Minibinder design against Endonuclease V from Trichosporonaceae

The binder covered a surface of Endonuclease V formed by two helical stretches and the loops that follow them, a patch of mostly nonpolar side chains with a few charged ones among them. All structures and binding effects described here were computed, and none was measured.

Target sequence: MPDMTDTHTGPILAIDVQYVDDTGYAAAVLFDTWTASKPLHVFTHVEHNVAEYQPGQFYKRELPPVLALLAASPTPPAVVVIDGFVNLDAAGRPGLGQHLFDALGGKVPIVGVAKNPFRLHGEEGEPEEQGGPGAITRGSSVRPLYVTSAGMSQTTAEELVIGMHGQHRLPTMLKLVDQEARKASKRSAT

Starting design, a helical minibinder of 64 residues: MDFIDKLADAAKGKPDPELIAVIIYVLEWYASPEEVAELRAKLLEGASPEQRREVEEQLKRLRQ

The predicted pose of the binder on its target:
Amino acid sequence: MPDMTDTHTGPILAIDVQYVDDTGYAAAVLFDTWTASKPLHVFTHVEHNVAEYQPGQFYKRELPPVLALLAASPTPPAVVVIDGFVNLDAAGRPGLGQHLFDALGGKVPIVGVAKNPFRLHGEEGEPEEQGGPGAITRGSSVRPLYVTSAGMSQTTAEELVIGMHGQHRLPTMLKLVDQEARKASKRSAT
Amino acid sequence: MDFIDKLADAAKGKPDPELIAVIIYVLEWYASPEEVAELRAKLLEGASPEQRREVEEQLKRLRQ
């Protein structure tokens, strides 16, 4: 039985990265419990000259800004939450979250929370396989969130994300990190 | 098992002392000293003396 107290007690670091051309605008929000309504720390990182996307090597593009945010955290996070996927599909095809989990030696649970289902070429014709893992609903929204995880059971990850602060589809802390990443990208564009 | 290799591969395309230092620093939080030593050796394989000095300088700044 996994030790659930390590994944339930925080601190939690939520991360979002917005890419514009060859620049990654990364934001992080550190919060002390899954139900927190306010952050402990909010910070950003700009990654210049990000690697071009290469199939099977996208960790070269996506890992550096995430690692920079981790290093900038005032305390080691007990869990990391990303805007995206740990597993891309039911077969377990790895996304950013799985690569991050592996890169951290399997030492830190990773939870992925995606706003849209993952889609591959030709998969739209199979409705029971659409949506990918972990669809949940929050608030009065009919649009689900899609939860994936590594180092934490799927059921636990879903329950934790469902319980996060906020009355809307997107939890308060995840909305904050999305807003901070978008603000960072827009400030550089003006 | 292969996480050390994955991190080393991420660093090799554009060896950047700051990125190397960040990787080492973050893994110091979570990994054993033995694992960190192995990672350091792989990341610095083929590094020039100047690159090694820059990594150490960056690590000292992160560890403050």

Each step mutated the parent sequence, meaning the best design up to that point, and was compared with it. Mutations always refer to the binder.

Step 1, K14T/V22H/Y30K, scored far below the parent sequence and gave no reliable pose. Loop residue K14 had only grazed target N49. In helix 2, V22 had rested on target L67 and A71, while Y30 had lain against target P76, K107 and V108 and hydrogen-bonded to the backbone of P77. Putting polar groups at two largely nonpolar sites was a likely cause, though the mutations were not tested separately.

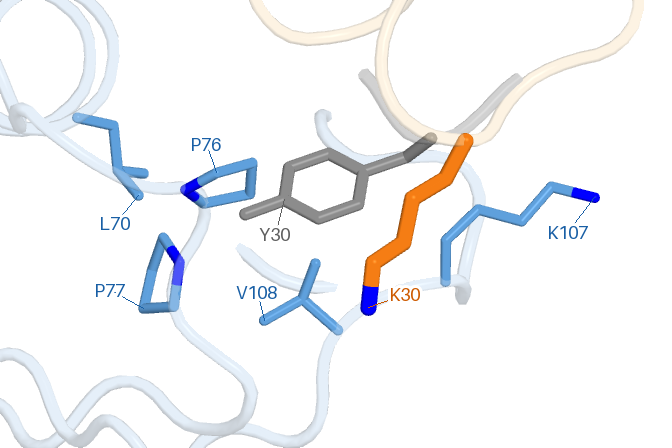
Y30K near target L70, P76, P77, K107 and V108, with the old side chain gray, the new one orange and target residues blue. Only one of the repeated predictions is pictured each time, with dashes for its possible hydrogen bonds; only those that persist from model to model count as bonds in the text.

With E35R in helix 3, step 2 produced a poorer predicted binder whose placement was uncertain. E35 had formed a salt bridge with target K107, so the charge reversal presumably replaced attraction with repulsion.

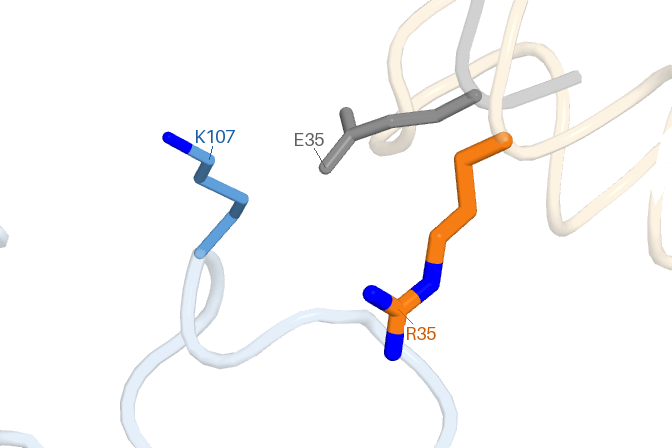
E35R beside target K107.

The predicted effect of W29I in helix 2, step 3, was negative. The tryptophan had spanned target L70, A71, P76 and P77, whereas isoleucine reached only P76, and the binder shifted. A compact branched side chain apparently could not cover the same ground as the broad indole ring.

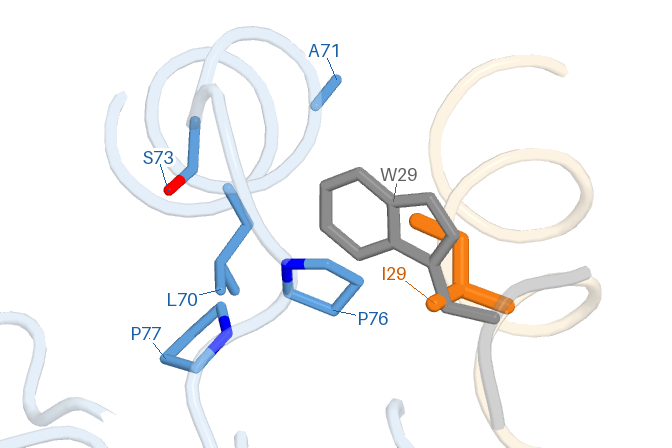
W29I with target L70, A71, S73, P76 and P77.

Step 4 introduced Y25M in helix 2, and predicted binding was weaker. Methionine lay on target A71 just as tyrosine had. Elsewhere, binder I23 and V26 gained contacts while L7 and V22 lost some, leaving no clear explanation for the decline.

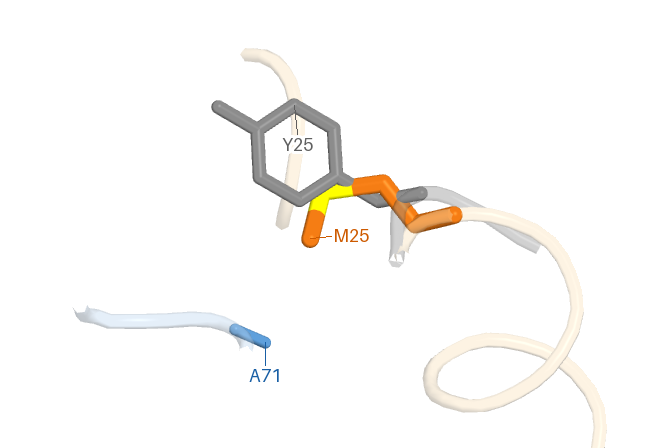
Y25M next to target A71.

Y25E, in step 5, scored below the parent sequence. Glutamate made no lasting contact with the target, probably because a shorter, charged side chain offered little to the methyl group of target A71.

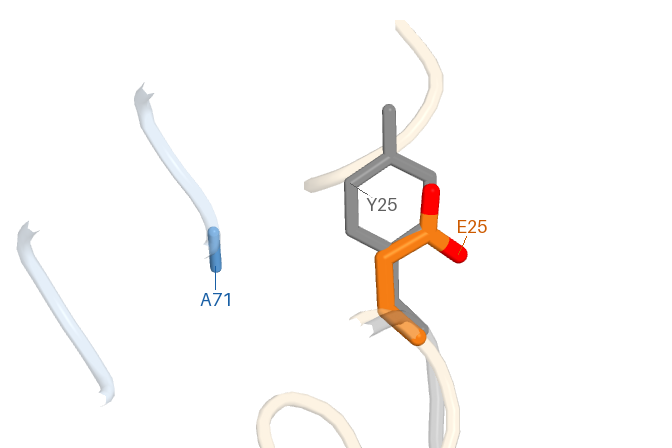
Y25E next to target A71.

In step 6, L19F in helix 2 gave a better predicted binder. Leucine had touched target P64, and phenylalanine kept that contact while extending to L67. The larger ring seemed to cover more of the nonpolar face of this target helix. L19F was carried into the parent sequence.

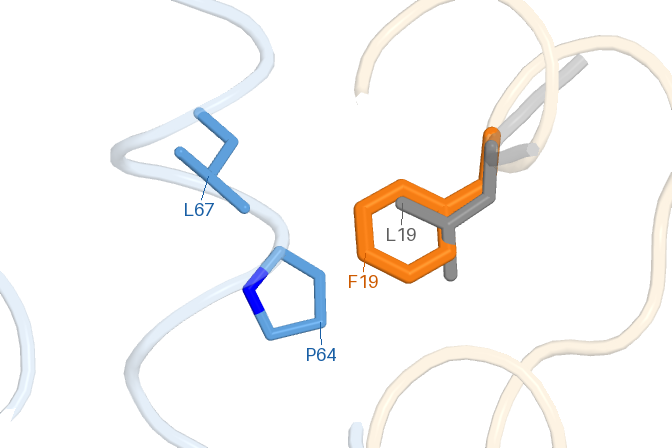
L19F against target P64 and L67.

Predicted binding was much weaker for L7R/F19L/Y30R in step 7. In helix 1, R7 lost the contact that leucine had made with target A103. L19 still touched target P64 and L67 and also reached Y59. R30 retained target V108 and the hydrogen bond to the P77 backbone, but lost P76 and K107, and the binder moved. Losing the tyrosine ring and undoing the gain from F19 may both have contributed, although their shares could not be separated.

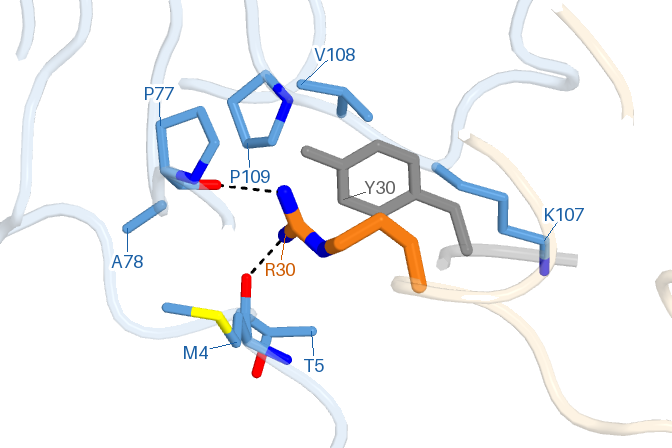
Y30R among target M4, T5, P77, A78, K107, V108 and P109.

Step 8, L7D, scored about level with the parent sequence, which was kept. Aspartate gave up the contact with target A103, and the binder settled into a shifted position in which F19 reached target L63. This suggested that the leucine at position 7 contributed little, or that the rearrangement made up for it.

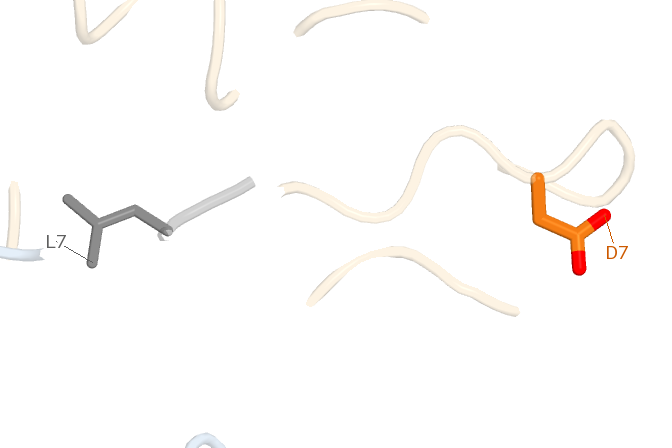
L7D with the old binder overlaid on the new pose and no target residue near enough to draw.

K6R in helix 1 had a positive predicted effect in step 9. Lysine had formed a salt bridge with target D102, whereas arginine lay against target Y59. Binder A10 also met Y59 and K14 met target P64, although Y30 lost target P76. The flat guanidinium group can pack well on aromatic rings, which may have helped seat helix 1. The mutation joined L19F in the parent sequence.

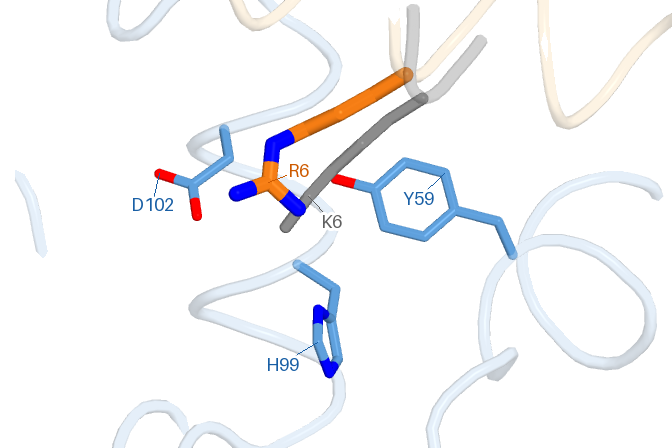
K6R with target Y59, H99 and D102.

Step 10 placed L27N in helix 2 and yielded a poorer predicted binder. Leucine had rested against target L104, while asparagine hydrogen-bonded to the backbone of target A103. Binder R6 also left target Y59, and the salt bridge between binder K14 and target E47 disappeared. The new hydrogen bond apparently did not repay the loss of nonpolar packing.

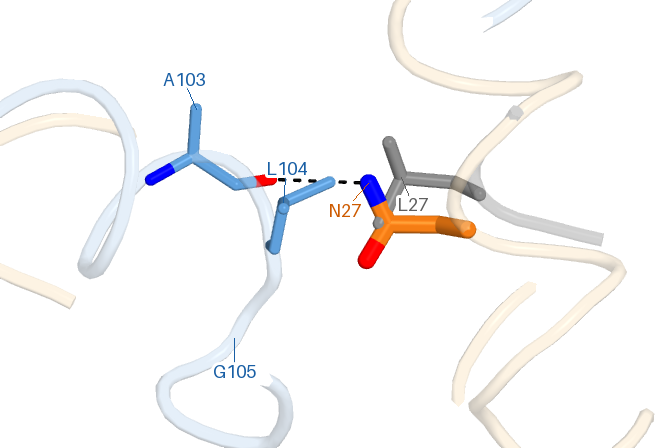
L27N near target A103, L104 and G105.

For Y25R in step 11, predicted binding was essentially unchanged, and the parent sequence stayed. Arginine maintained the contact with target A71, plausibly through its long aliphatic stem, while binder V22 added target A68 and W29 added S73 and T75. An aromatic ring was thus dispensable here, though touching A71 had not been enough for methionine.

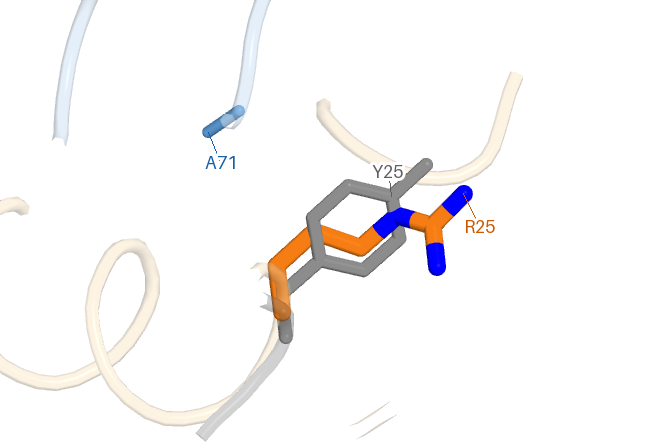
Y25R next to target A71.

R6E scored far below the parent sequence in step 12. Glutamate only brushed target Y59 and H99, and binder A10 and K14 lost their contacts with target Y59 and P64. Besides packing poorly, the acidic side chain may have been repelled by nearby target D102.

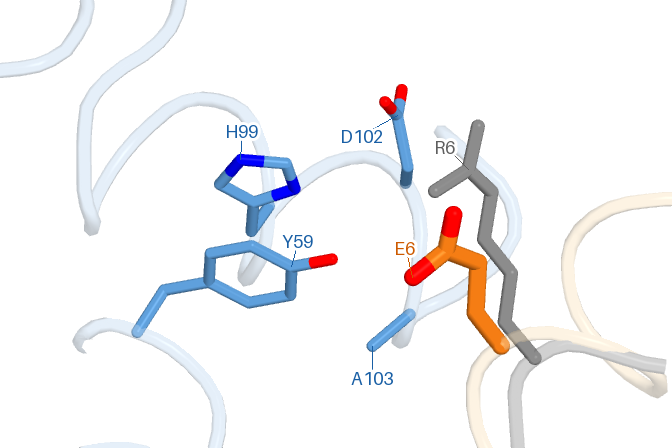
R6E with target Y59, H99, D102 and A103.

Step 13, R6A, had a large negative predicted effect. Alanine still touched target Y59, but binder K14 lost target P64. Since alanine is neutral, repulsion could not explain both losses at position 6, and the site appeared to need some bulk as well.

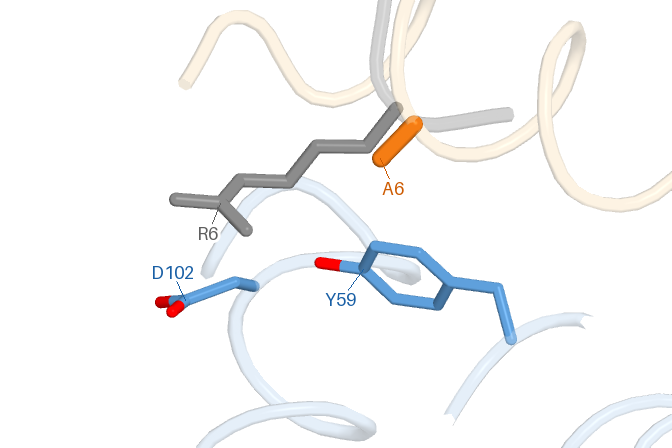
R6A with target Y59 and D102.

Predicted binding weakened with I23L in helix 2 in step 14. Isoleucine had scarcely reached target L67, while leucine pressed against both L67 and A103. However, binder F3 lost target G105 as it picked up Y59 and D102, R6 lost Y59, and K14 lost its salt bridge to target E47. The differently branched side chain may have gained local contact at the cost of disturbing helix 1 and the adjoining loop.

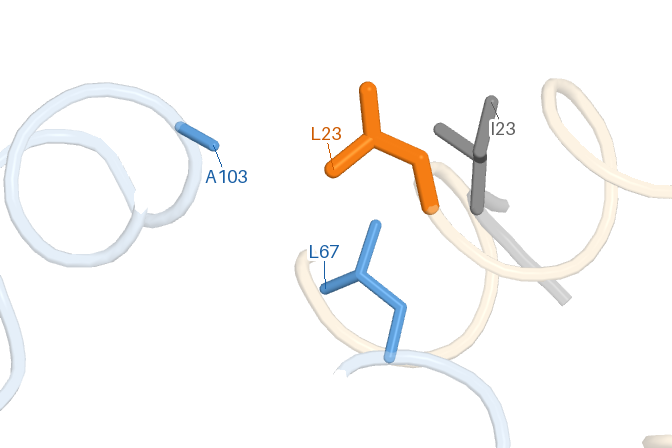
I23L between target L67 and A103.

V26A in helix 2 made a much poorer predicted binder in step 15. Valine had sat against target L70 and A71, and alanine was left with only marginal contact to L70. Binder R6 and A10 also lost target Y59. Removing two methyl groups probably left a gap in the nonpolar middle of the interface.

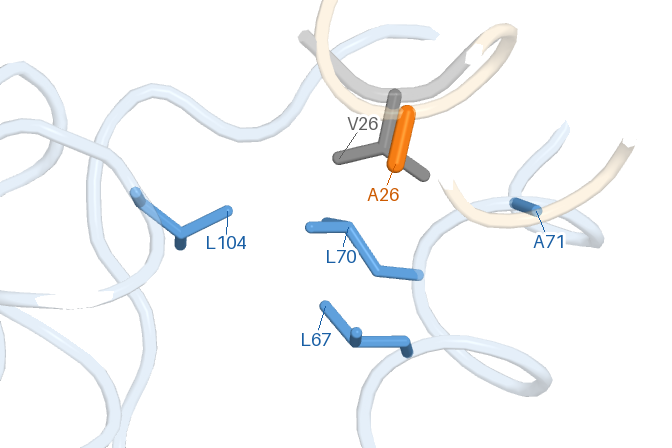
V26A with target L67, L70, A71 and L104.

In step 16, F3S near the start of helix 1 scored far below the parent sequence. Phenylalanine had covered target A103 and G105. Serine kept G105 and hydrogen-bonded to target D102, but lost A103, while binder R6 switched from target Y59 to a salt bridge with D102. These polar interactions seemed a poor substitute for a ring lying over small residues.

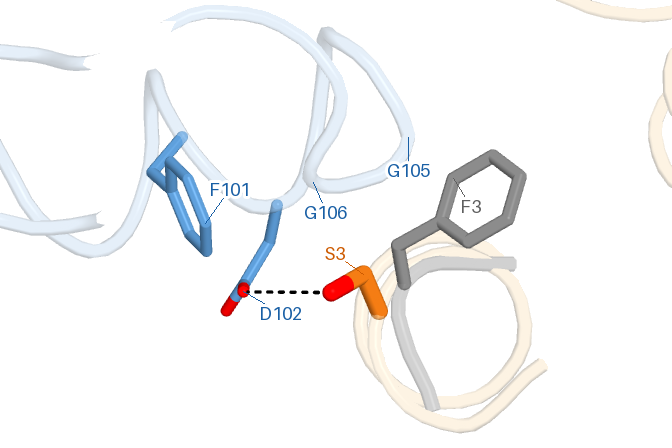
F3S with target F101, D102, G105 and G106, with the old binder overlaid on the new pose.

Step 17 combined R6I/A10L/K12R in helix 1, and predicted binding was stronger. Position 6 moved from target Y59 to D102 and A103. L10 reached target K60, L63 and P64, where alanine had touched only Y59, and binder D9 gained a salt bridge with K60. Neither lysine nor arginine at position 12 made sustained contact. Fuller nonpolar packing along helix 1 was a plausible explanation, but no single mutation could be credited. All three were kept.

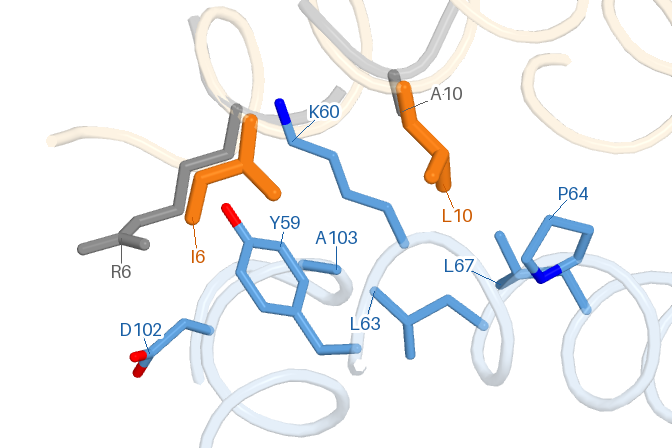
A10L and R6I with target Y59, K60, L63, P64, L67, D102 and A103.

This design was the best overall. It differed from the start by K6I/A10L/K12R/L19F, scored far above it and had a confidently predicted interface.

Final sequence: MDFIDILADLARGKPDPEFIAVIIYVLEWYASPEEVAELRAKLLEGASPEQRREVEEQLKRLRQ

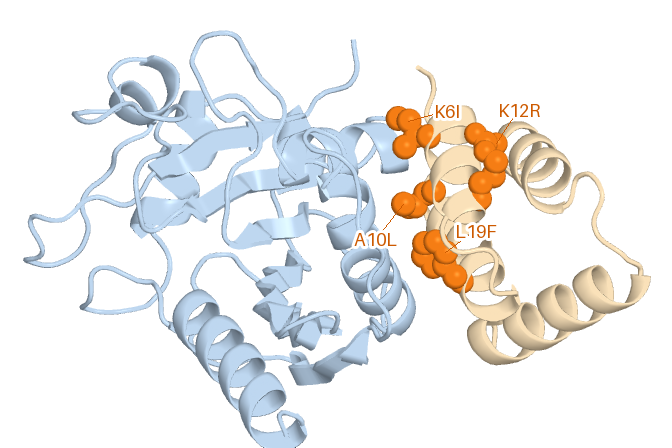
The whole final complex, with the target pale blue, the binder pale orange and side chains that differ from the start as orange spheres.

The predictions favored a nonpolar face on helix 2 of the binder: phenylalanine at 19 over target P64 and L67, valine at 26 on L70 and A71, leucine at 27 against L104, and tryptophan at 29 spanning L70, A71, P76 and P77. Binder V22 and Y30 completed this face, although they were only mutated in combinations. On helix 1, the predictions favored an aromatic ring at 3 and a sizeable, nonacidic side chain at 6, either arginine or, together with L10 and R12, isoleucine. Around this core, binder D9, K14 and E35 paired with the opposite charges of target K60, E47 and K107, though only E35 was tested alone.

Position 7 tolerated aspartate and position 25 tolerated arginine, but not methionine or glutamate. The changes to avoid, by these predictions, were shrinking the side chains at 3, 6, 26 or 29, trading nonpolar packing for a hydrogen bond at 3 or 27, replacing I23 with leucine, and placing like charges together, at 6 near target D102 or at 35 near target K107.